# Minibinder variants against a Herbidospora sensor domain-containing protein

Target, a sensor domain-containing protein from Herbidospora: MRVGLKMRVVTVPVLAVALAGCSDAGGVDRPGTVRAEISSAIYAPIAQQRVDAAPLTEQEVFPAPALGVMKKESVTLSADCAVAVSADVDGCSQVVRGLFRGPELVGQVAVFNLGDVAQADALVHRFKEELFLTPLASERAGTAMVRAMGHFVSVSWVSAEGDARPDLAEPLAALDLASRFVQARILAL

Starting minibinder, 63 residues: VTIAELIAFTKRVALIYKKAAGTLADDDRSALAMWLYDALREQGHDVDYDEIFEIFDYYFDKN

Here is the predicted structure of the unmutated complex.
């Protein structure tokens, strides 16, 4: 007779404490390197969502079939930002996520729409320290760039697929080009 | 693009930034001028970076 007890108490404080932050011994799905930038003065015109209120669209963020060598595989738009990070995101009204693939590469771009620059900068700090995107496919380790741009946050994450050891710097820079839509928003004011 | 159109466009952007930021460091001004240059070139306009930078600086500091 099978025992029907399904209560699973997961008390893994150790993973959250020391080893997960500094090593990849625990199978943590987080980039090995995260570069994080709070919003600069060049984004001041869109520091508040109410000044730049048009919602994001998939086409606006990801208009092209590729970003450099990284080919767009799928895009989603959600009003629930928790789908992208498995956590609540204060002030977030939308997230647009793209899955990309290149030669031995997998990557994700996510763009978050927040109420203001204070919320965007706070999210950047969370991505640096405690929080990251849920994988859309085989993303693991690798490198990421996280940037606040007024009331937006972009996250670009690239990793090797399988056992390959490709260059990650150029593909990461290419994925970061998805944030160029912000320029068009400022120029349209 | 004519010089008059370039001045009008760059002036409009400078005034937007003056209202929003108040002050801009030299590195931010240079990055923004390159940004405007790239945007206009991508639209097919034959523009001069140094002209964009000078027009931006003039109208940003004048106001």
């Amino acid at each position: 007779m099978r025992v029907g007890l399904k209560m699973r108490v997961v008390t893994v404080p150790v993973l959250a404490v020391a080893l997960a932050g500094c090593s990849d011994a625990g199978g943590v799905d987080r980039p090995g390197t995260v570069r994080a930038e709070i919003s600069s003065a060049i984004y001041a015109p869109i520091a508040q969502q109410r000044v730049d209120a048009a919602p994001l669209t998939e086409q606006e963020v990801f208009p092209a079939p590729a970003l450099g060598v990284m080919k767009k595989e799928s895009v989603t738009l959600s009003a629930d930002c928790a789908v992208a990070v498995s956590a609540d995101v204060d002030g977030c009204s939308q997230v647009v996520r793209g899955l990309f693939r290149g030669p031995e590469l997998v990557g994700q771009v996510a763009v978050f729409n927040l109420g203001d620059v204070a919320q965007a900068d706070a999210l950047v700090h969370r991505f640096k320290e405690e929080l990251f995107l849920t994988p859309l496919a085989s993303e693991r380790a690798g490198t990421a760039m996280v940037r606040a741009m007024g009331h937006f946050v972009s996250v670009s994450w690239v990793s090797a697929e399988g056992d390959a050891r490709p260059d990650l710097a150029e593909p990461l820079a290419a994925l970061d080009l998805a944030s160029r839509f912000v320029q068009a928003r400022i120029l349209a004011l | 693009v004519t010089i008059a159109e370039l001045i009008a466009f760059t002036k409009r952007v400078a005034l937007i930034y003056k209202k929003a930021a108040g002050t801009l460091a030299d590195d931010d001004r240079s990055a923004l001028a390159m940004w405007l240059y790239d945007a206009l070139r991508e639209q097919g306009h034959d523009v001069d970076y140094d002209e964009i930078f000078e027009i931006f600086d003039y109208y940003f500091d004048k106001n």

The site is largely hydrophobic and joins two mostly helical stretches of the target, A41 to P45 and R180 to L189. The binder faces it with helices 1 and 2 and the loop between them. All structures and effects on binding described here are computed, not measured. Each variant is built on the best design so far, called the parent, and compared with it.

## 1. L32V

The predicted outcome of L32V for engagement of the target is a large improvement. In binder helix 2, L32 makes no lasting contact, whereas V32 rests against target I42. The shorter, β-branched side chain probably fits better beside this hydrophobic residue. The variant becomes the parent.

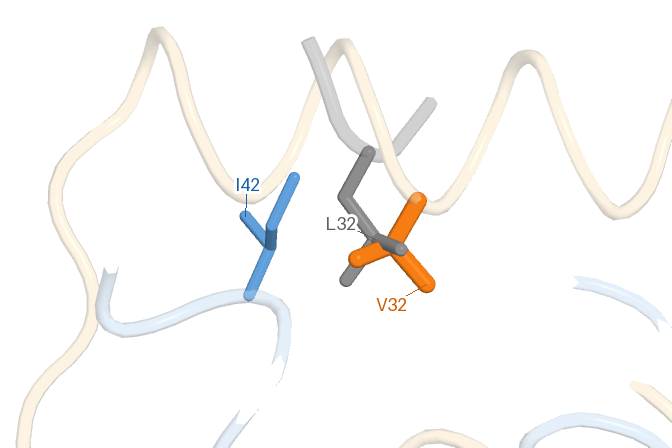
L32V beside target I42, with the old side chain gray, the new one orange and target residues blue. Here and below, any dashes link polar atoms that lie close in one sampled model; the discussion ignores those that don't recur across predictions.

## 2. F9Y+A21L+L24H+A39I

According to the model, F9Y+A21L+L24H+A39I likely diminishes binding. Binder L21 and I39 gain contact with target A44 and Q183 respectively, while position 9 stays marginal. In the loop, however, H24 loses the hold that leucine has on target A41. Binder V13 also parts from target L187, and binder D28 and V32 from target I42. These losses may outweigh the gains, though no single edit can be blamed. The parent stays.

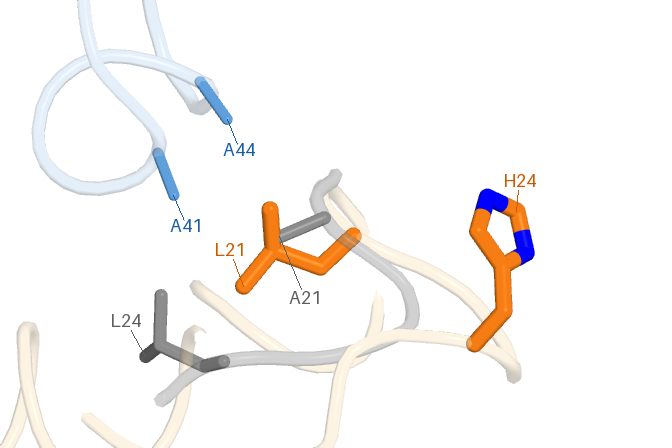
The A21L and L24H edits with target A41 and A44.

## 3. A20G

The A20G variant is predicted to bind far less strongly than the parent. The methyl group of A20, in binder helix 1, sits against target A44 and P45, which glycine only grazes. Glycine probably leaves a gap and may also loosen the helix. New contacts elsewhere, including a backbone hydrogen bond between binder W35 and target Q183, do not compensate. A20 is retained.

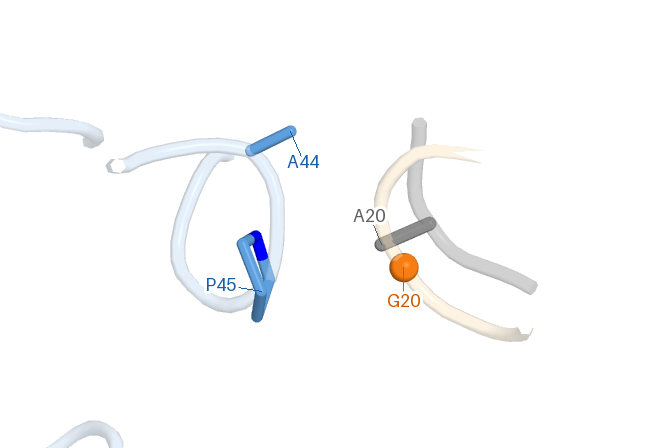
A20G with target A44 and P45.

## 4. D57S

Modeled here is D57S, which appears to leave binding unaffected. Neither aspartate nor serine at this helix 3 position holds a contact with the target, which may be why removing the charge matters little. The edit is not kept.

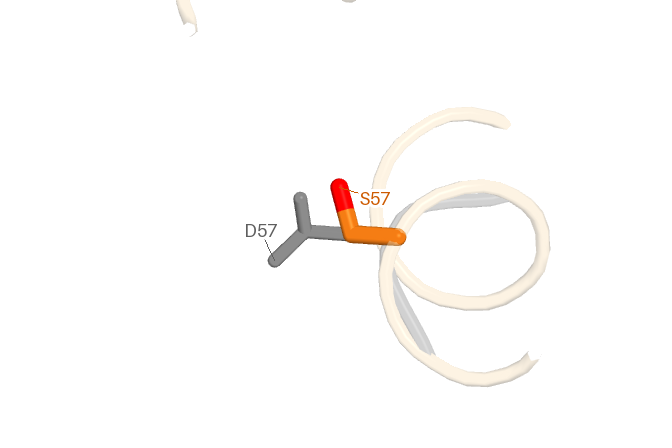
D57S, with no target residue near enough to draw.

## 5. Y59F

The computed outcome of Y59F is essentially no change in binding. The edit removes a hydroxyl from another helix 3 residue, and the ring stays out of the interface either way. The parent keeps Y59.

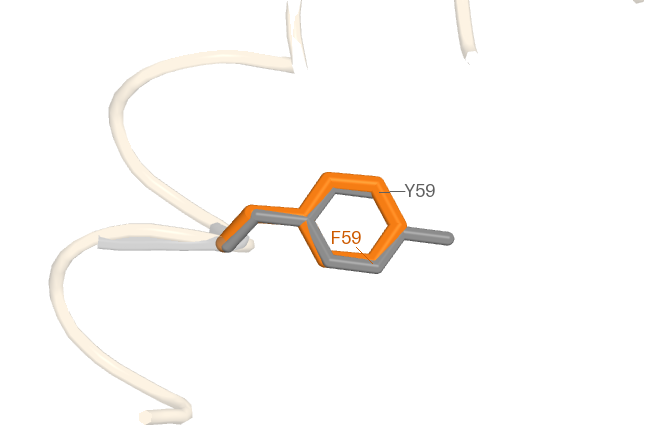
Y59F, with no target residue close enough to show.

## 6. L36I

From what the model says, L36I likely enhances binding. In helix 2, L36 leans on target L187, while I36 only brushes it, and binder D28 loses its contact with target I42. The contacts therefore do not explain the gain. The variant becomes the parent, now carrying L32V+L36I.

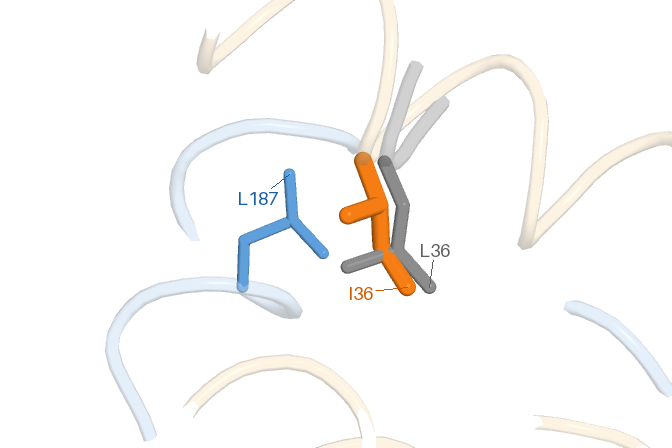
L36I with target L187.

## 7. I16Y+Y17A+A31Y+D38Q

The I16Y+Y17A+A31Y+D38Q variant is expected to bind less strongly than the parent. In helix 1, Y17 hydrogen-bonds to the backbone of target I42 and lies against I42, P45 and I186. Alanine keeps only a faint contact with P45.

Binder Y16 retains isoleucine's partners, Y31 scarcely reaches target I42, and Q38 adds hydrogen bonds to target R180 and Q183. Losing the ring and hydroxyl of Y17 is a plausible cause of the decline, but that edit is not tested alone. None of the four is kept.

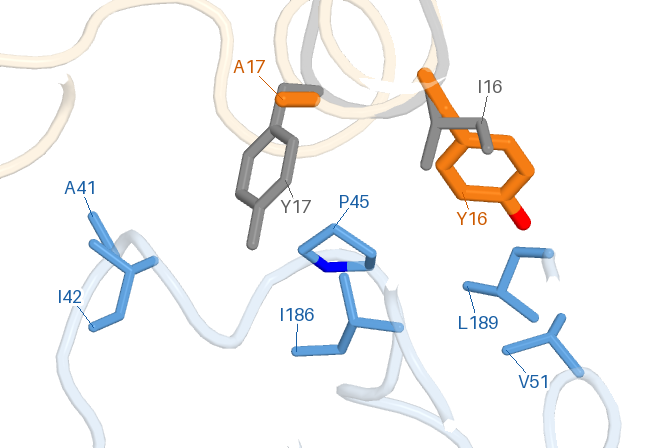
The I16Y and Y17A edits with target A41, I42, P45, V51, I186 and L189.

## 8. F9Y

Modeled on its own, F9Y appears to leave binding about where it is. Both rings, in helix 1, merely skim target L187. Binder R12 loses a hydrogen bond to the backbone of target L189 at no evident cost. The parent is unchanged.

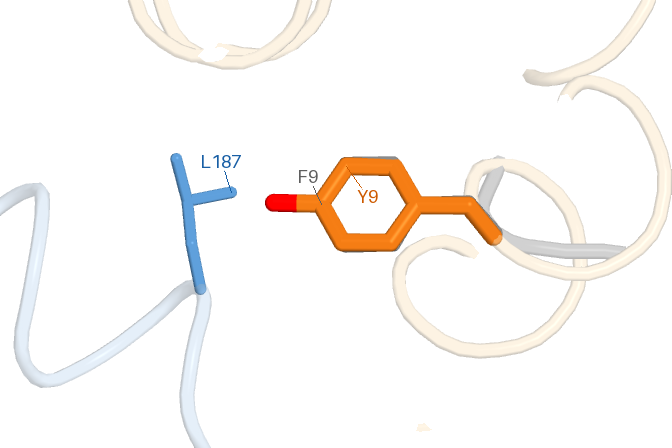
F9Y with target L187.

## 9. I16M+Y17M+A31L+W35N

The predicted outcome of I16M+Y17M+A31L+W35N is a loss of binding. In helix 2, W35 spans both stretches of the site, meeting target I42, Y43, Q183 and I186. The small, polar N35 reaches only Q183, although it forms a hydrogen bond there. Binder M17 keeps target I42 and P45 but gives up I186 and the backbone hydrogen bond.

Added contacts, including binder M16 with target I186 and binder L31 with target I42, do not make up the difference. The two aromatic residues seem hard to replace, though their effects cannot be separated from the other edits. The parent stays.

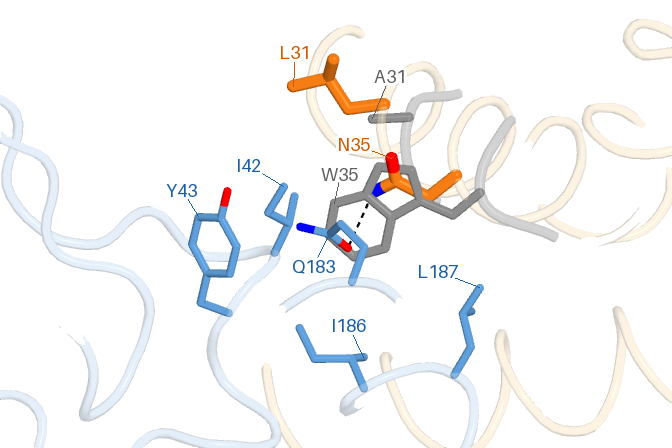
The W35N and A31L edits with target I42, Y43, Q183, I186 and L187.

## 10. V1M+I3K+F9Y+F60L

The model suggests that V1M+I3K+F9Y+F60L enhances binding. Binder positions 1 and 3, at the N-terminal end, and 60, in helix 3, have no persistent target contact before or after. Position 9 still only skims target L187.

Since F9Y alone is neutral, the gain presumably involves the other edits or the combination, but the contacts offer no explanation. All four edits pass into the new parent.

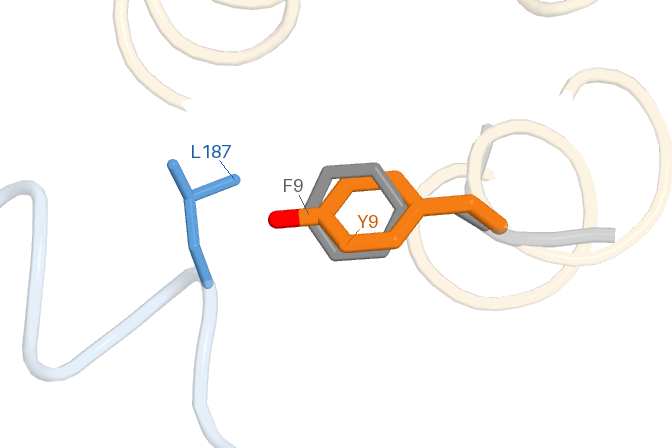
The F9Y edit of this variant with target L187.

## 11. R12K

The R12K variant is predicted to bind about as strongly as the parent. From helix 1, R12 hydrogen-bonds to the backbone of target L187 and L189, whereas lysine makes only glancing contact with L189. These bonds may be worth little because water can compete for them at the end of the target chain. R12 stays.

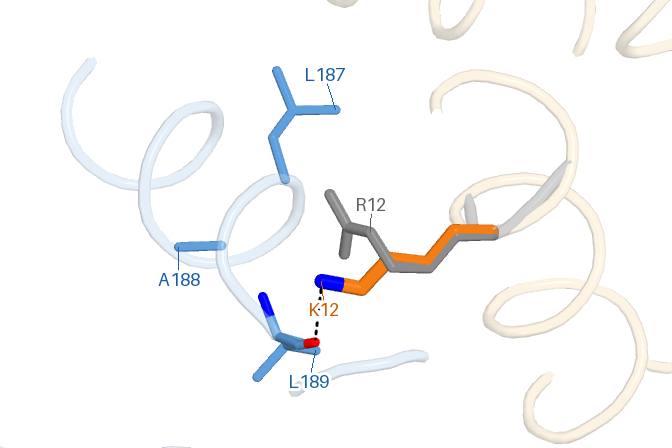
R12K with target L187, A188 and L189.

## 12. E54D

The edit modeled here, E54D, appears to have no effect on binding. It shortens an acidic side chain in helix 3 that does not engage the target in either form. Elsewhere, a salt bridge forms between binder E42 and target R180 without apparent benefit. The edit is dropped.

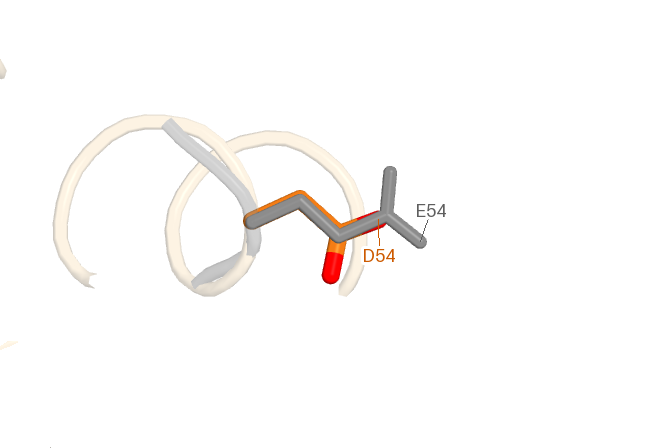
E54D, with no target residue within drawing range.

## 13. A21Q+L24K+A31G+V32L

The computed outcome of A21Q+L24K+A31G+V32L is a large loss of binding. Binder Q21 settles against target A44, but K24 hardly reaches target A41, and G31 loses alanine's light contact with target I42. Glycine may also weaken helix 2.

V32L reverses the favorable edit of variant 1, making it a likely contributor, though it is not isolated here. L32 does contact target I42 in this variant, which suggests that valine's advantage lies in its fit more than in contact alone. The parent stays.

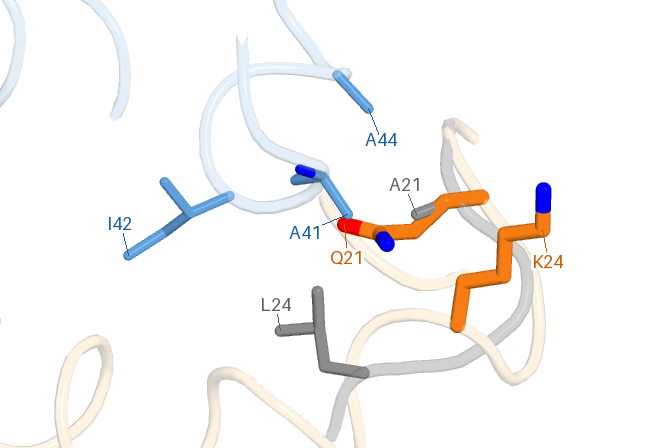
The A21Q and L24K edits with target A41, I42 and A44.

## 14. I16V

According to the model, I16V likely has no effect on binding. Although one carbon smaller, valine at this helix 1 position still nestles against target P45 and L189, so the extra bulk seems dispensable. The parent keeps I16.

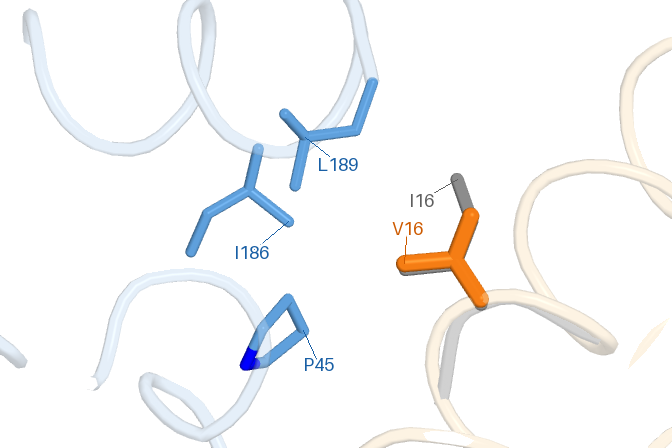
I16V with target P45, I186 and L189.

## 15. Y9M

The Y9M variant is expected to bind about as well as the parent. Methionine gives up tyrosine's slight contact with target L187, suggesting that the interface does not need a ring here. The edit is not kept.

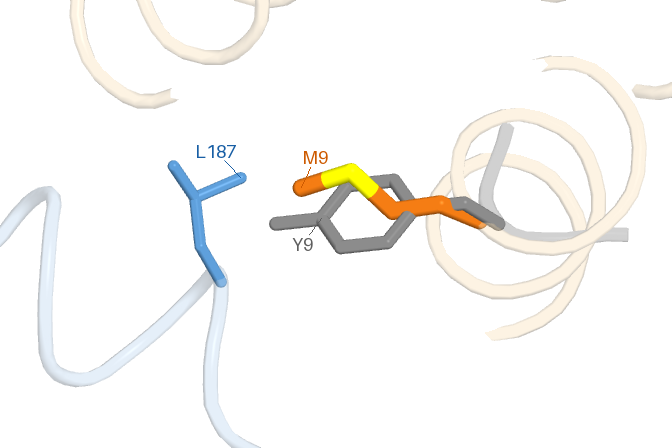
Y9M with target L187.

## Final design

The best design overall is variant 10, which carries V1M+I3K+F9Y+L32V+L36I+F60L and is predicted to bind far better than the start.

Final sequence: MTKAELIAYTKRVALIYKKAAGTLADDDRSAVAMWIYDALREQGHDVDYDEIFEIFDYYLDKN

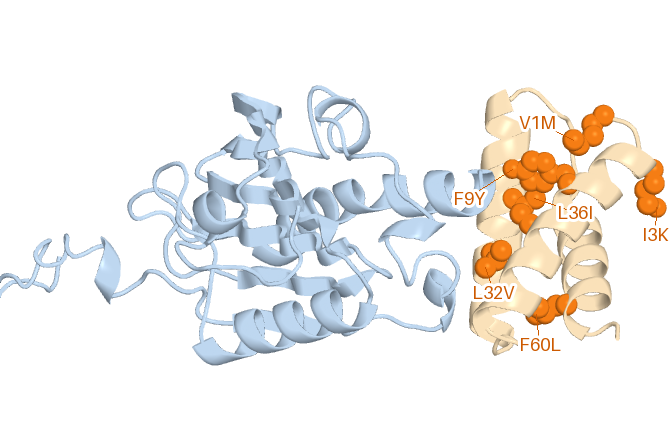
The final complex, with the target pale blue, the binder pale orange and side chains that differ from the start as orange spheres.

## What this target wants from a binder

The predictions favor closely fitted hydrophobic side chains across both stretches of the site. The clearest evidence is for two compact binder residues: valine at 32 against target I42, and alanine at 20 against target A44 and P45. Isoleucine is preferred to leucine at 36, for reasons the contacts do not show.

Combined edits suggest keeping binder Y17 and W35, whose aromatic rings bridge target I42 and I186, with Y17 adding a backbone hydrogen bond. They also point to keeping a hydrophobic L24 beside target A41. Binder V13 and I16 complete the nonpolar face, with valine serving equally at 16. Positions 9 and 12 and the tested sites in helix 3 tolerate the changes tried.

The predictions argue against glycine at 20, leucine at 32 and, less directly, polar residues at 24. They also disfavor trading aromatic packing at 17 or 35 for extra hydrogen bonds.